The starting design was a 91-residue minibinder that laid its third strand along a strand of the target, an EthD family reductase from Streptomyces beijiangensis, with two helices on either side of that contact in sequence.

Target: MHKLVVLYSKPADPDHFRDYYVTNHLPLVMNWPGLLAWRYSFDVAAIKGEAPYFAVFEGDFADAAAMAAARASPQGRRVAADVANYATGGAVIIHYPVQGGTG

Starting design: GALSAEDQALAQLAMKIAKDFVENFGAAANPKDKKDLPVLRMRMKEDEDGERYAVVRIEFVDANGNEFDAEVRVDKKQLENAIKYGLFKVQ

Folding the sequences together gives this model.
């Protein structure tokens, strides 16, 4: 299994971010080929002090090749281009293999 | 030379976001024994519609050989919004 994570910095307009993300962005994300599962939060906290990130997205893929194919697909390119509509503070994508299973 | 003023601004914002990530992630991880500095590689790219964007790849290798591979993308719309909302000033 391979995980993709997006870390969003604080935007200029947090209410717009939350509304746009759920209403417009997530429907695009749900069309990603090979996306097995996903989850997000607007409630990122740090152990101490202010959290450096406002929001997080996590998506699961079978492997790195499946993730790369999804990102290169028309749906993946649409998702990447849409980020600028709400993420005024920018975004960082991280990915890594994970051990896991069902059951 | 090859970089226009717009390309330079795209690259500057992408590098700022990448450097902020490295600072935040490093402070949270704070690996005391690591000698490997993060490697930031910036490239200008062009999408299918001919729109230019900047990409910064961020690579860490810890003492155990584990790799972090992170990426920042900045396009013209992101740059325009960052300027509009006072999150970035072109140098």
């Amino acid at each position: 299994m391979h995980k993709l994570v997006v870390l969003y910095s604080k935007p200029a307009d947090p209410d717009h971010f939350r509304d746009y993300y759920v209403t417009n962005h997530l429907p695009l994300v749900m069309n990603w080929p090979g996306l097995l599962a996903w989850r997000y939060s607007f409630d990122v906290a740090a152990i101490k002090g202010e959290a450096p990130y406002f929001a997080v997205f996590e998506g699961d893929f079978a492997d790195a090749a499946a993730m790369a194919a999804a990102r290169a697909s028309p749906q993946g390119r649409r998702v990447a281009a849409d980020v600028a509509n709400y993420a005024t503070g920018g975004a960082v994508i991280i990915h890594y293999p994970v051990q896991g299973g069902t059951g | 030379g090859a970089l226009s003023a717009e390309d330079q601004a795209l690259a500057q914002l992408a590098m700022k976001i990448a450097k902020d990530f490295v600072e935040n992630f490093g402070a949270a991880a704070n690996p005391k024994d690591k000698k490997d500095l993060p490697v930031l590689r910036m490239r200008m790219k062009e999408d299918e519609d001919g729109e230019r964007y900047a990409v910064v790849r961020i690579e860490f290798v810890d003492a155990n050989g584990n790799e972090f591979d992170a990426e920042v993308r900045v396009d013209k719309k992101q740059l325009e919004n960052a300027i509009k909302y006072g999150l970035f000033k072109v140098q």

On that strand, the binder's Glu71 paired backbones with target Ile93 and formed a salt bridge with target Arg71. Phe21, on the binder's first helix, rested against target Leu7 and Val92, while the second helix met the target around Ala84 and Thr88. Every structure and outcome here was computed, and none was measured in a laboratory. Each variant carried several binder substitutions and was compared with the template, the best design up to that point.

Once A70S, K77F and L87M were introduced, the binder was predicted to bind far more weakly, and no reliable complex emerged. In the template, Ala70 had touched target Ile94, and Leu87 target Thr88. Lys77, on the second helix, had hydrogen-bonded to target Asn85, which a phenylalanine side chain cannot do.

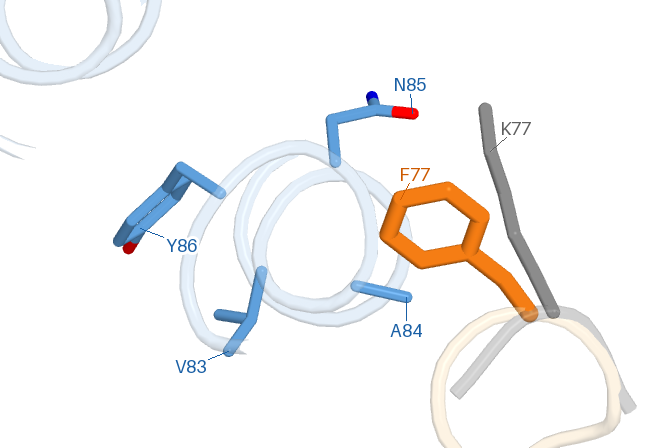
K77F on the template's pose near target Ala84 and Asn85, with the old side chain gray, the new one orange and target residues blue. Here and below, any dashes link polar atoms that lie close in one sampled model; only those that persist from model to model count as bonds in the text.

For predicted binding, N24G, E48N and A82W were very harmful, leaving the binder's placement uncertain. Glycine removed the side chain that met target Pro52, asparagine removed the charge that paired with target Arg77, and tryptophan added bulk where alanine had only grazed target Thr88.

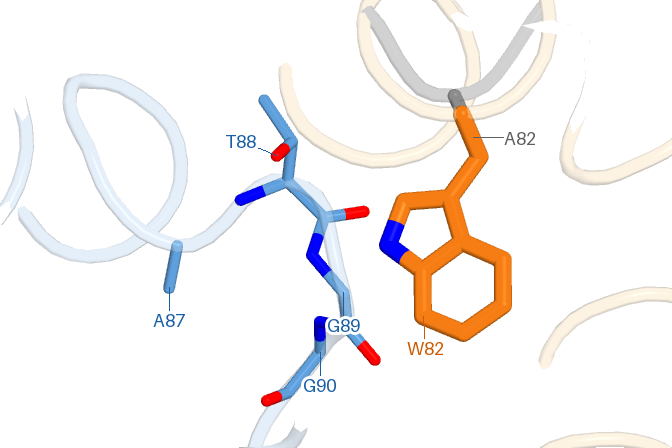
A82W on the template's pose near target Thr88 and Gly89.

In terms of modelled binding, F21L, D69N and Q78M made the binder far inferior to the template, with no dependable pose. They shrank the side chain against target Leu7 and Val92, neutralized the partner of target His95, and removed an amide that bonded to the target backbone at Ala87 and Thr88.

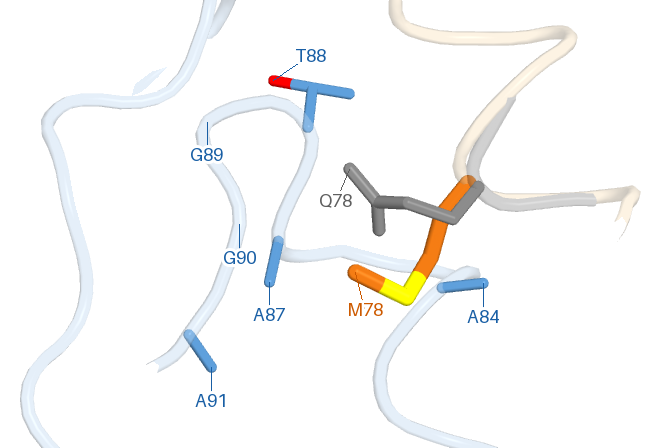
Q78M on the template's pose near target Ala87 and Thr88.

With N24Y, D69L and K77V, the binder became weaker in the prediction. Tyr24 reached target Tyr53 as well as Pro52, and Leu69 paired backbones with target His95. However, the side-chain hydrogen bonds to target His95 and Asn85 disappeared, as did the binder's Gln78 bond to target Thr88. Those losses may have outweighed the gains.

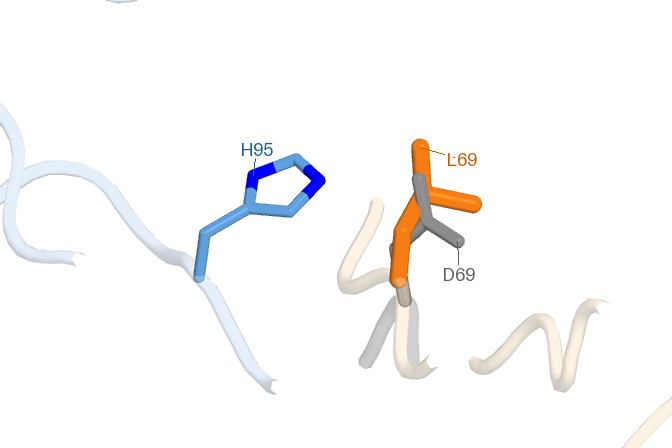
D69L beside target His95.

N24W, R73E and Q78N were predicted to be very harmful, and the complex could not be placed reliably. They enlarged the residue at target Pro52, reversed a charge beside target Ala80, and shortened the amide that had reached the target's Ala87 and Thr88 backbone.

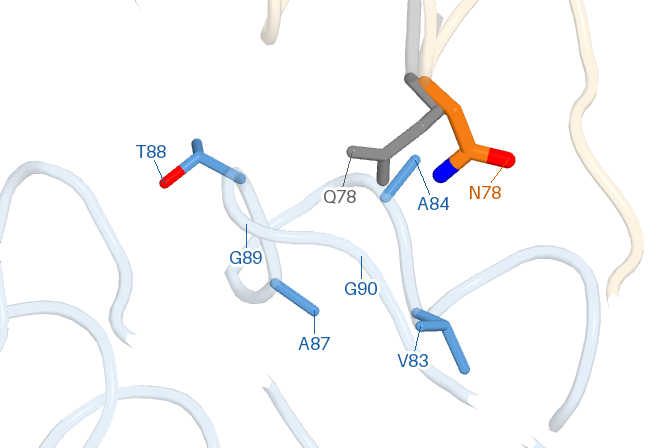
Q78N near target Ala84, Ala87 and Thr88.

E48N, D69L and L87F left the binder far inferior in computed binding, without a trustworthy pose. The acids facing target Arg77 and His95 were both lost, and a rigid ring replaced the leucine on target Thr88. Any of these could have contributed.

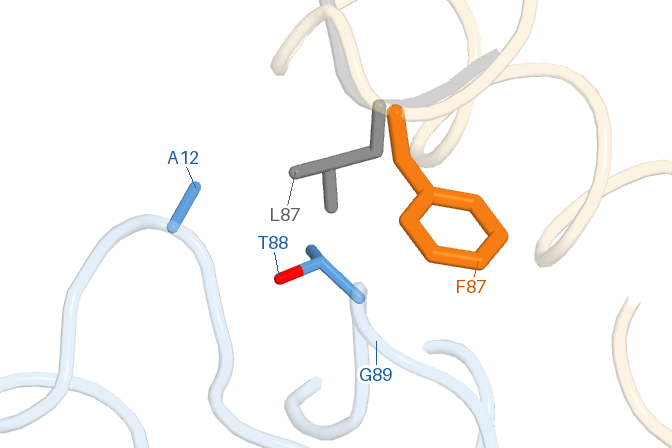
L87F on the template's pose near target Ala12 and Thr88.

Once E48D, R73Q and L87Q were introduced, the binder was predicted to bind more tightly, and this variant became the template. Asp48 kept the salt bridge to target Arg77, while Gln73 made little contact. In a binder loop, Leu87 had merely rested on target Thr88. Gln87 hydrogen-bonded to that residue and to the target backbone at Lys10, Ala12 and Gly89. An amide can both donate and accept hydrogen bonds, so it suits exposed loop backbone. This plausibly explained the gain, although it was not isolated and the binder's Gln78 lost its own backbone bonds.

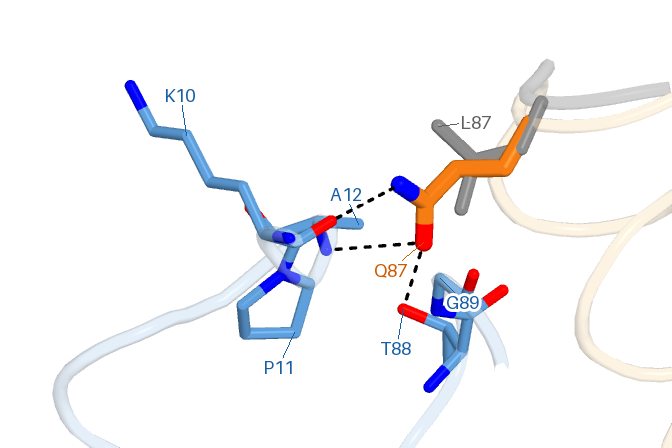
L87Q among target Lys10, Pro11, Ala12, Thr88 and Gly89.

For modelled binding, D20L, E71L and Q87M were severely harmful, yielding no credible complex. The binder's Asp20 had only brushed target Tyr53, so the likelier costs were losing the charge opposite target Arg71 and the amide between the target's loops.

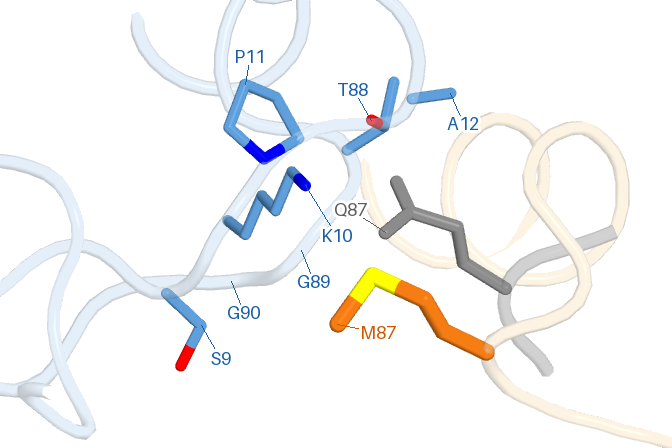
Q87M on the template's pose near target Lys10, Ala12 and Thr88.

D69L, K77Q and Q87Y made the binder far inferior in predicted binding, and its position was unresolved. They altered the partners of target His95 and Asn85 and put a bulky ring where Gln87 had bonded. Tyrosine's hydroxyl probably could not reproduce the amide's geometry.

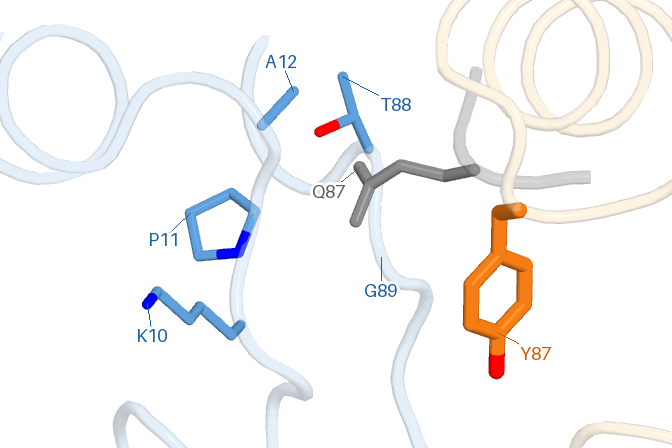
Q87Y near target Lys10, Ala12 and Thr88.

With F21L, E71D and Y85F, the binder was expected to bind much more weakly and had no reliable pose. Each change was chemically conservative. Still, leucine offered less surface to target Leu7, Val92 and Ile94, aspartate had less reach toward target Arg71, and phenylalanine dropped a hydroxyl near target Ala12 and Thr88.

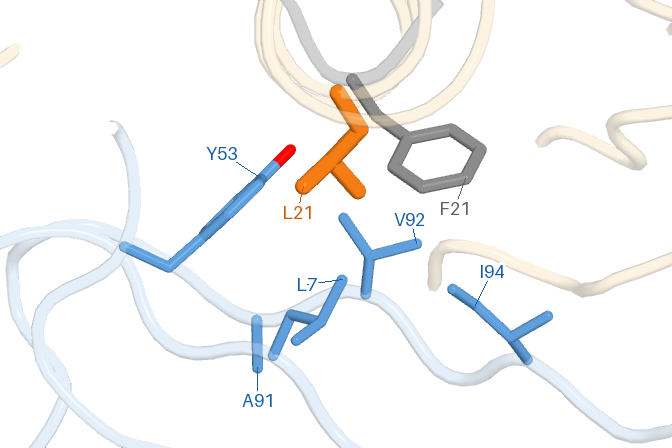
F21L on the template's pose near target Leu7, Val92 and Ile94.

F21Y, A70Q and Q87N were very harmful to predicted binding, leaving the docking uncertain. The first two brought larger, more polar groups to the hydrophobic patch around target Ile94. Asn87 retained an amide but may have been too short to span the target's loops.

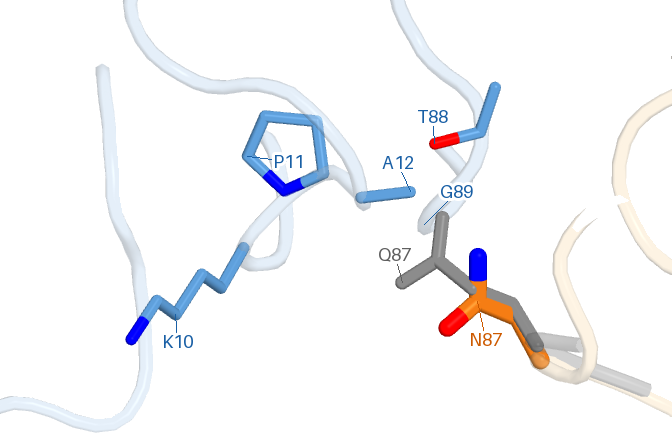
Q87N on the template's pose near target Lys10, Ala12 and Thr88.

In terms of computed binding, F68Q, E71R and D75L made the binder far inferior to the template. The binder's Arg71 still paired backbones with target Ile93, but now faced target Arg71 with a like charge, suggesting that repulsion had replaced the salt bridge. Gln68 largely lost the phenylalanine's contact with target Tyr96, while Leu75 gained contact with target Ala81.

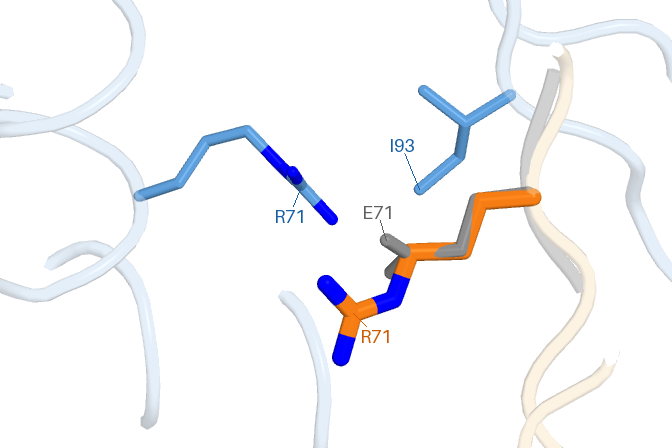
E71R beside target Arg71 and Ile93.

Once F68L, D69E and Y85V were introduced, predicted binding tightened, and all three entered the template. Leu68 still lay against target Tyr96, and Val85 against target Ala12 and Thr88, so neither contact required a ring. Glu69 added a hydrogen bond to target His95 alongside the backbone pairing. Its longer reach may have helped, though the credit could not be divided.

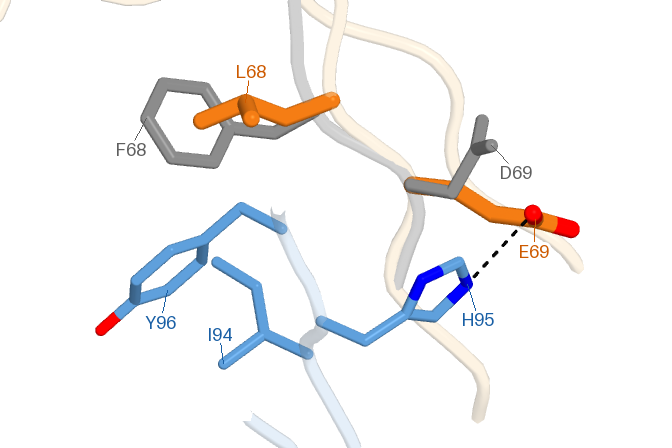
D69E and F68L along target Ile94, His95 and Tyr96.

For predicted binding, F21I, E71K and Q78M were very harmful, and no convincing pose remained. Isoleucine replaced the ring on target Leu7 and Val92, lysine set a positive charge opposite target Arg71, and methionine gave up a hydrogen bond to the target's Ala87 backbone.

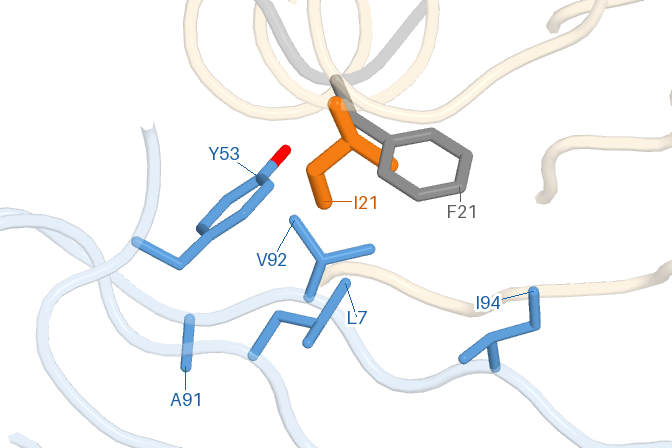
F21I on the template's pose near target Leu7, Val92 and Ile94.

D7E, A28S and Q78L made the binder superior in modelled binding and were carried forward. Neither Glu7 nor Ser28 touched the target consistently. Leu78, on the second helix, traded glutamine's bond to target Ala87 for packing against target Thr88 as well as Ala84. Their methyl groups may suit leucine, although methionine here had appeared only in much weaker variants. The gain came despite the loss of Leu68's packing on target Tyr96 and Glu69's backbone pairing with target His95.

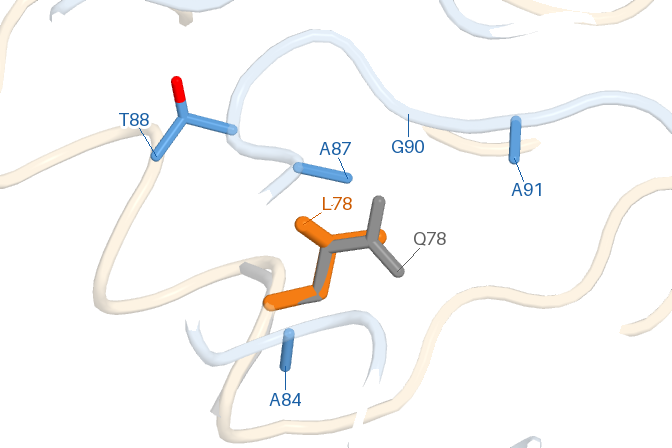
Q78L beside target Ala84 and Thr88.

With E23K, D75T and V85Y, the binder was predicted to bind about as tightly as the template, which was retained. Binder positions 23 and 75 made little or no contact before or after. Tyr85 kept valine's contact with target Ala12 but not Thr88, suggesting some latitude there.

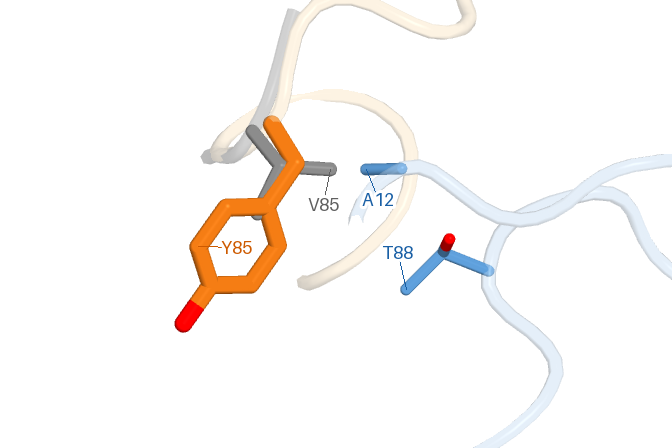
V85Y beside target Ala12 and Thr88.

For computed binding, L40F, L68M and D75T were inconsequential and were not kept. Phe40 stayed clear of the target and Thr75 remained marginal. Met68 restored packing on target Tyr96, perhaps offset by the loss of Asn24's hydrogen bond to target Tyr53 and Ala70's contact with target Ile94.

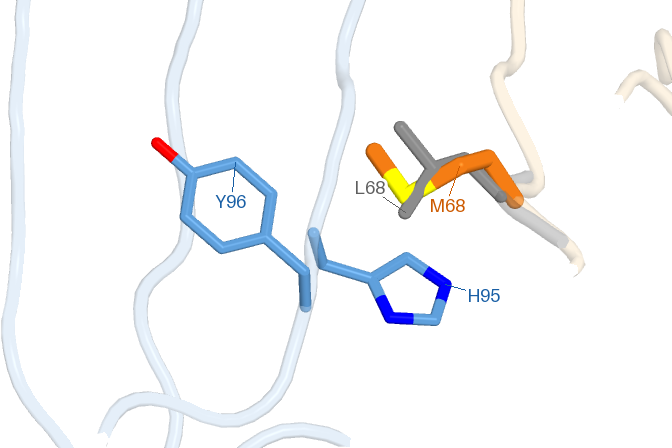
L68M beside target His95 and Tyr96.

E23K, F60Y and E67K left the binder on par with the unchanged template in predicted binding. Both charge reversals lay outside the steady contacts, and Tyr60, on the second strand, only skimmed target Ile94, as phenylalanine had.

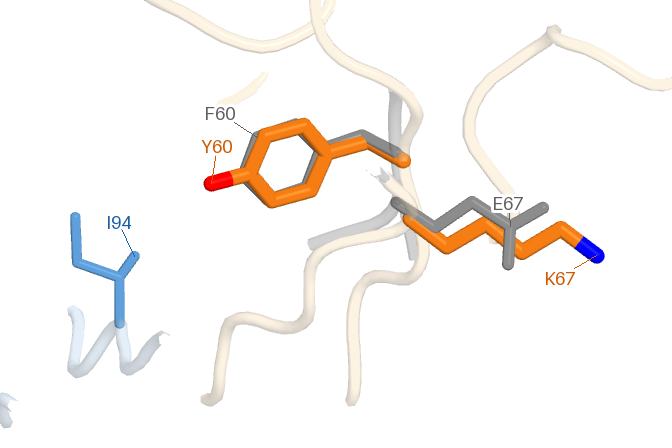
F60Y and E67K, shown with target Ile94.

Once F60E, E69Q and E71N were introduced, the binder was predicted to be far weaker, with no reliable placement. The strand lost its negative charges facing target His95 and Arg71, while Glu60 brought a charge near hydrophobic target Ile94.

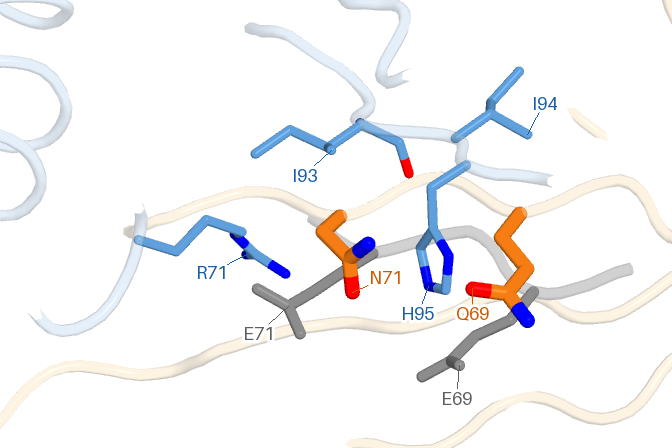
E71N and E69Q on the template's pose near target Arg71, Ile93 and His95.

The best design overall carried D7E, A28S, E48D, F68L, D69E, R73Q, Q78L, Y85V and L87Q. It was predicted to bind far better than the start, with a confidently modelled interface.

Final design: GALSAEEQALAQLAMKIAKDFVENFGASANPKDKKDLPVLRMRMKEDDDGERYAVVRIEFVDANGNELEAEVQVDKKLLENAIKVGQFKVQ

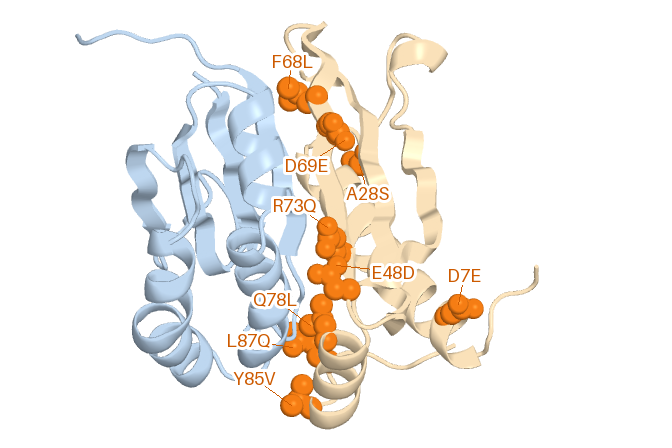
The final complex, with the target pale blue, the binder pale orange and side chains that differ from the start as orange spheres.

Since no substitution was tested alone, the target's preferences remained inferences. The predictions favored a binder strand paired with target Ile93, with Glu71 facing target Arg71 and Glu69 bonding to target His95, plus an acid at binder position 48 for target Arg77. They favored the binder's Phe21, Ala70 and Val72 over the hydrophobic patch of target Leu7, Val92 and Ile94, with Asn24 beside target Pro52 and Tyr53.

At the target's loops, they favored the binder's Gln87 for hydrogen bonding, Leu78 and Val85 for packing around target Thr88, and Lys77 and Asn81 for bonds to target Asn85 and the Ala84 backbone. Binder positions 23, 67 and 75 appeared tolerant. The changes to avoid were a positive charge opposite target Arg71, loss of the interface acids, and replacement of the binder's Phe21 or Gln87, even by close chemical relatives.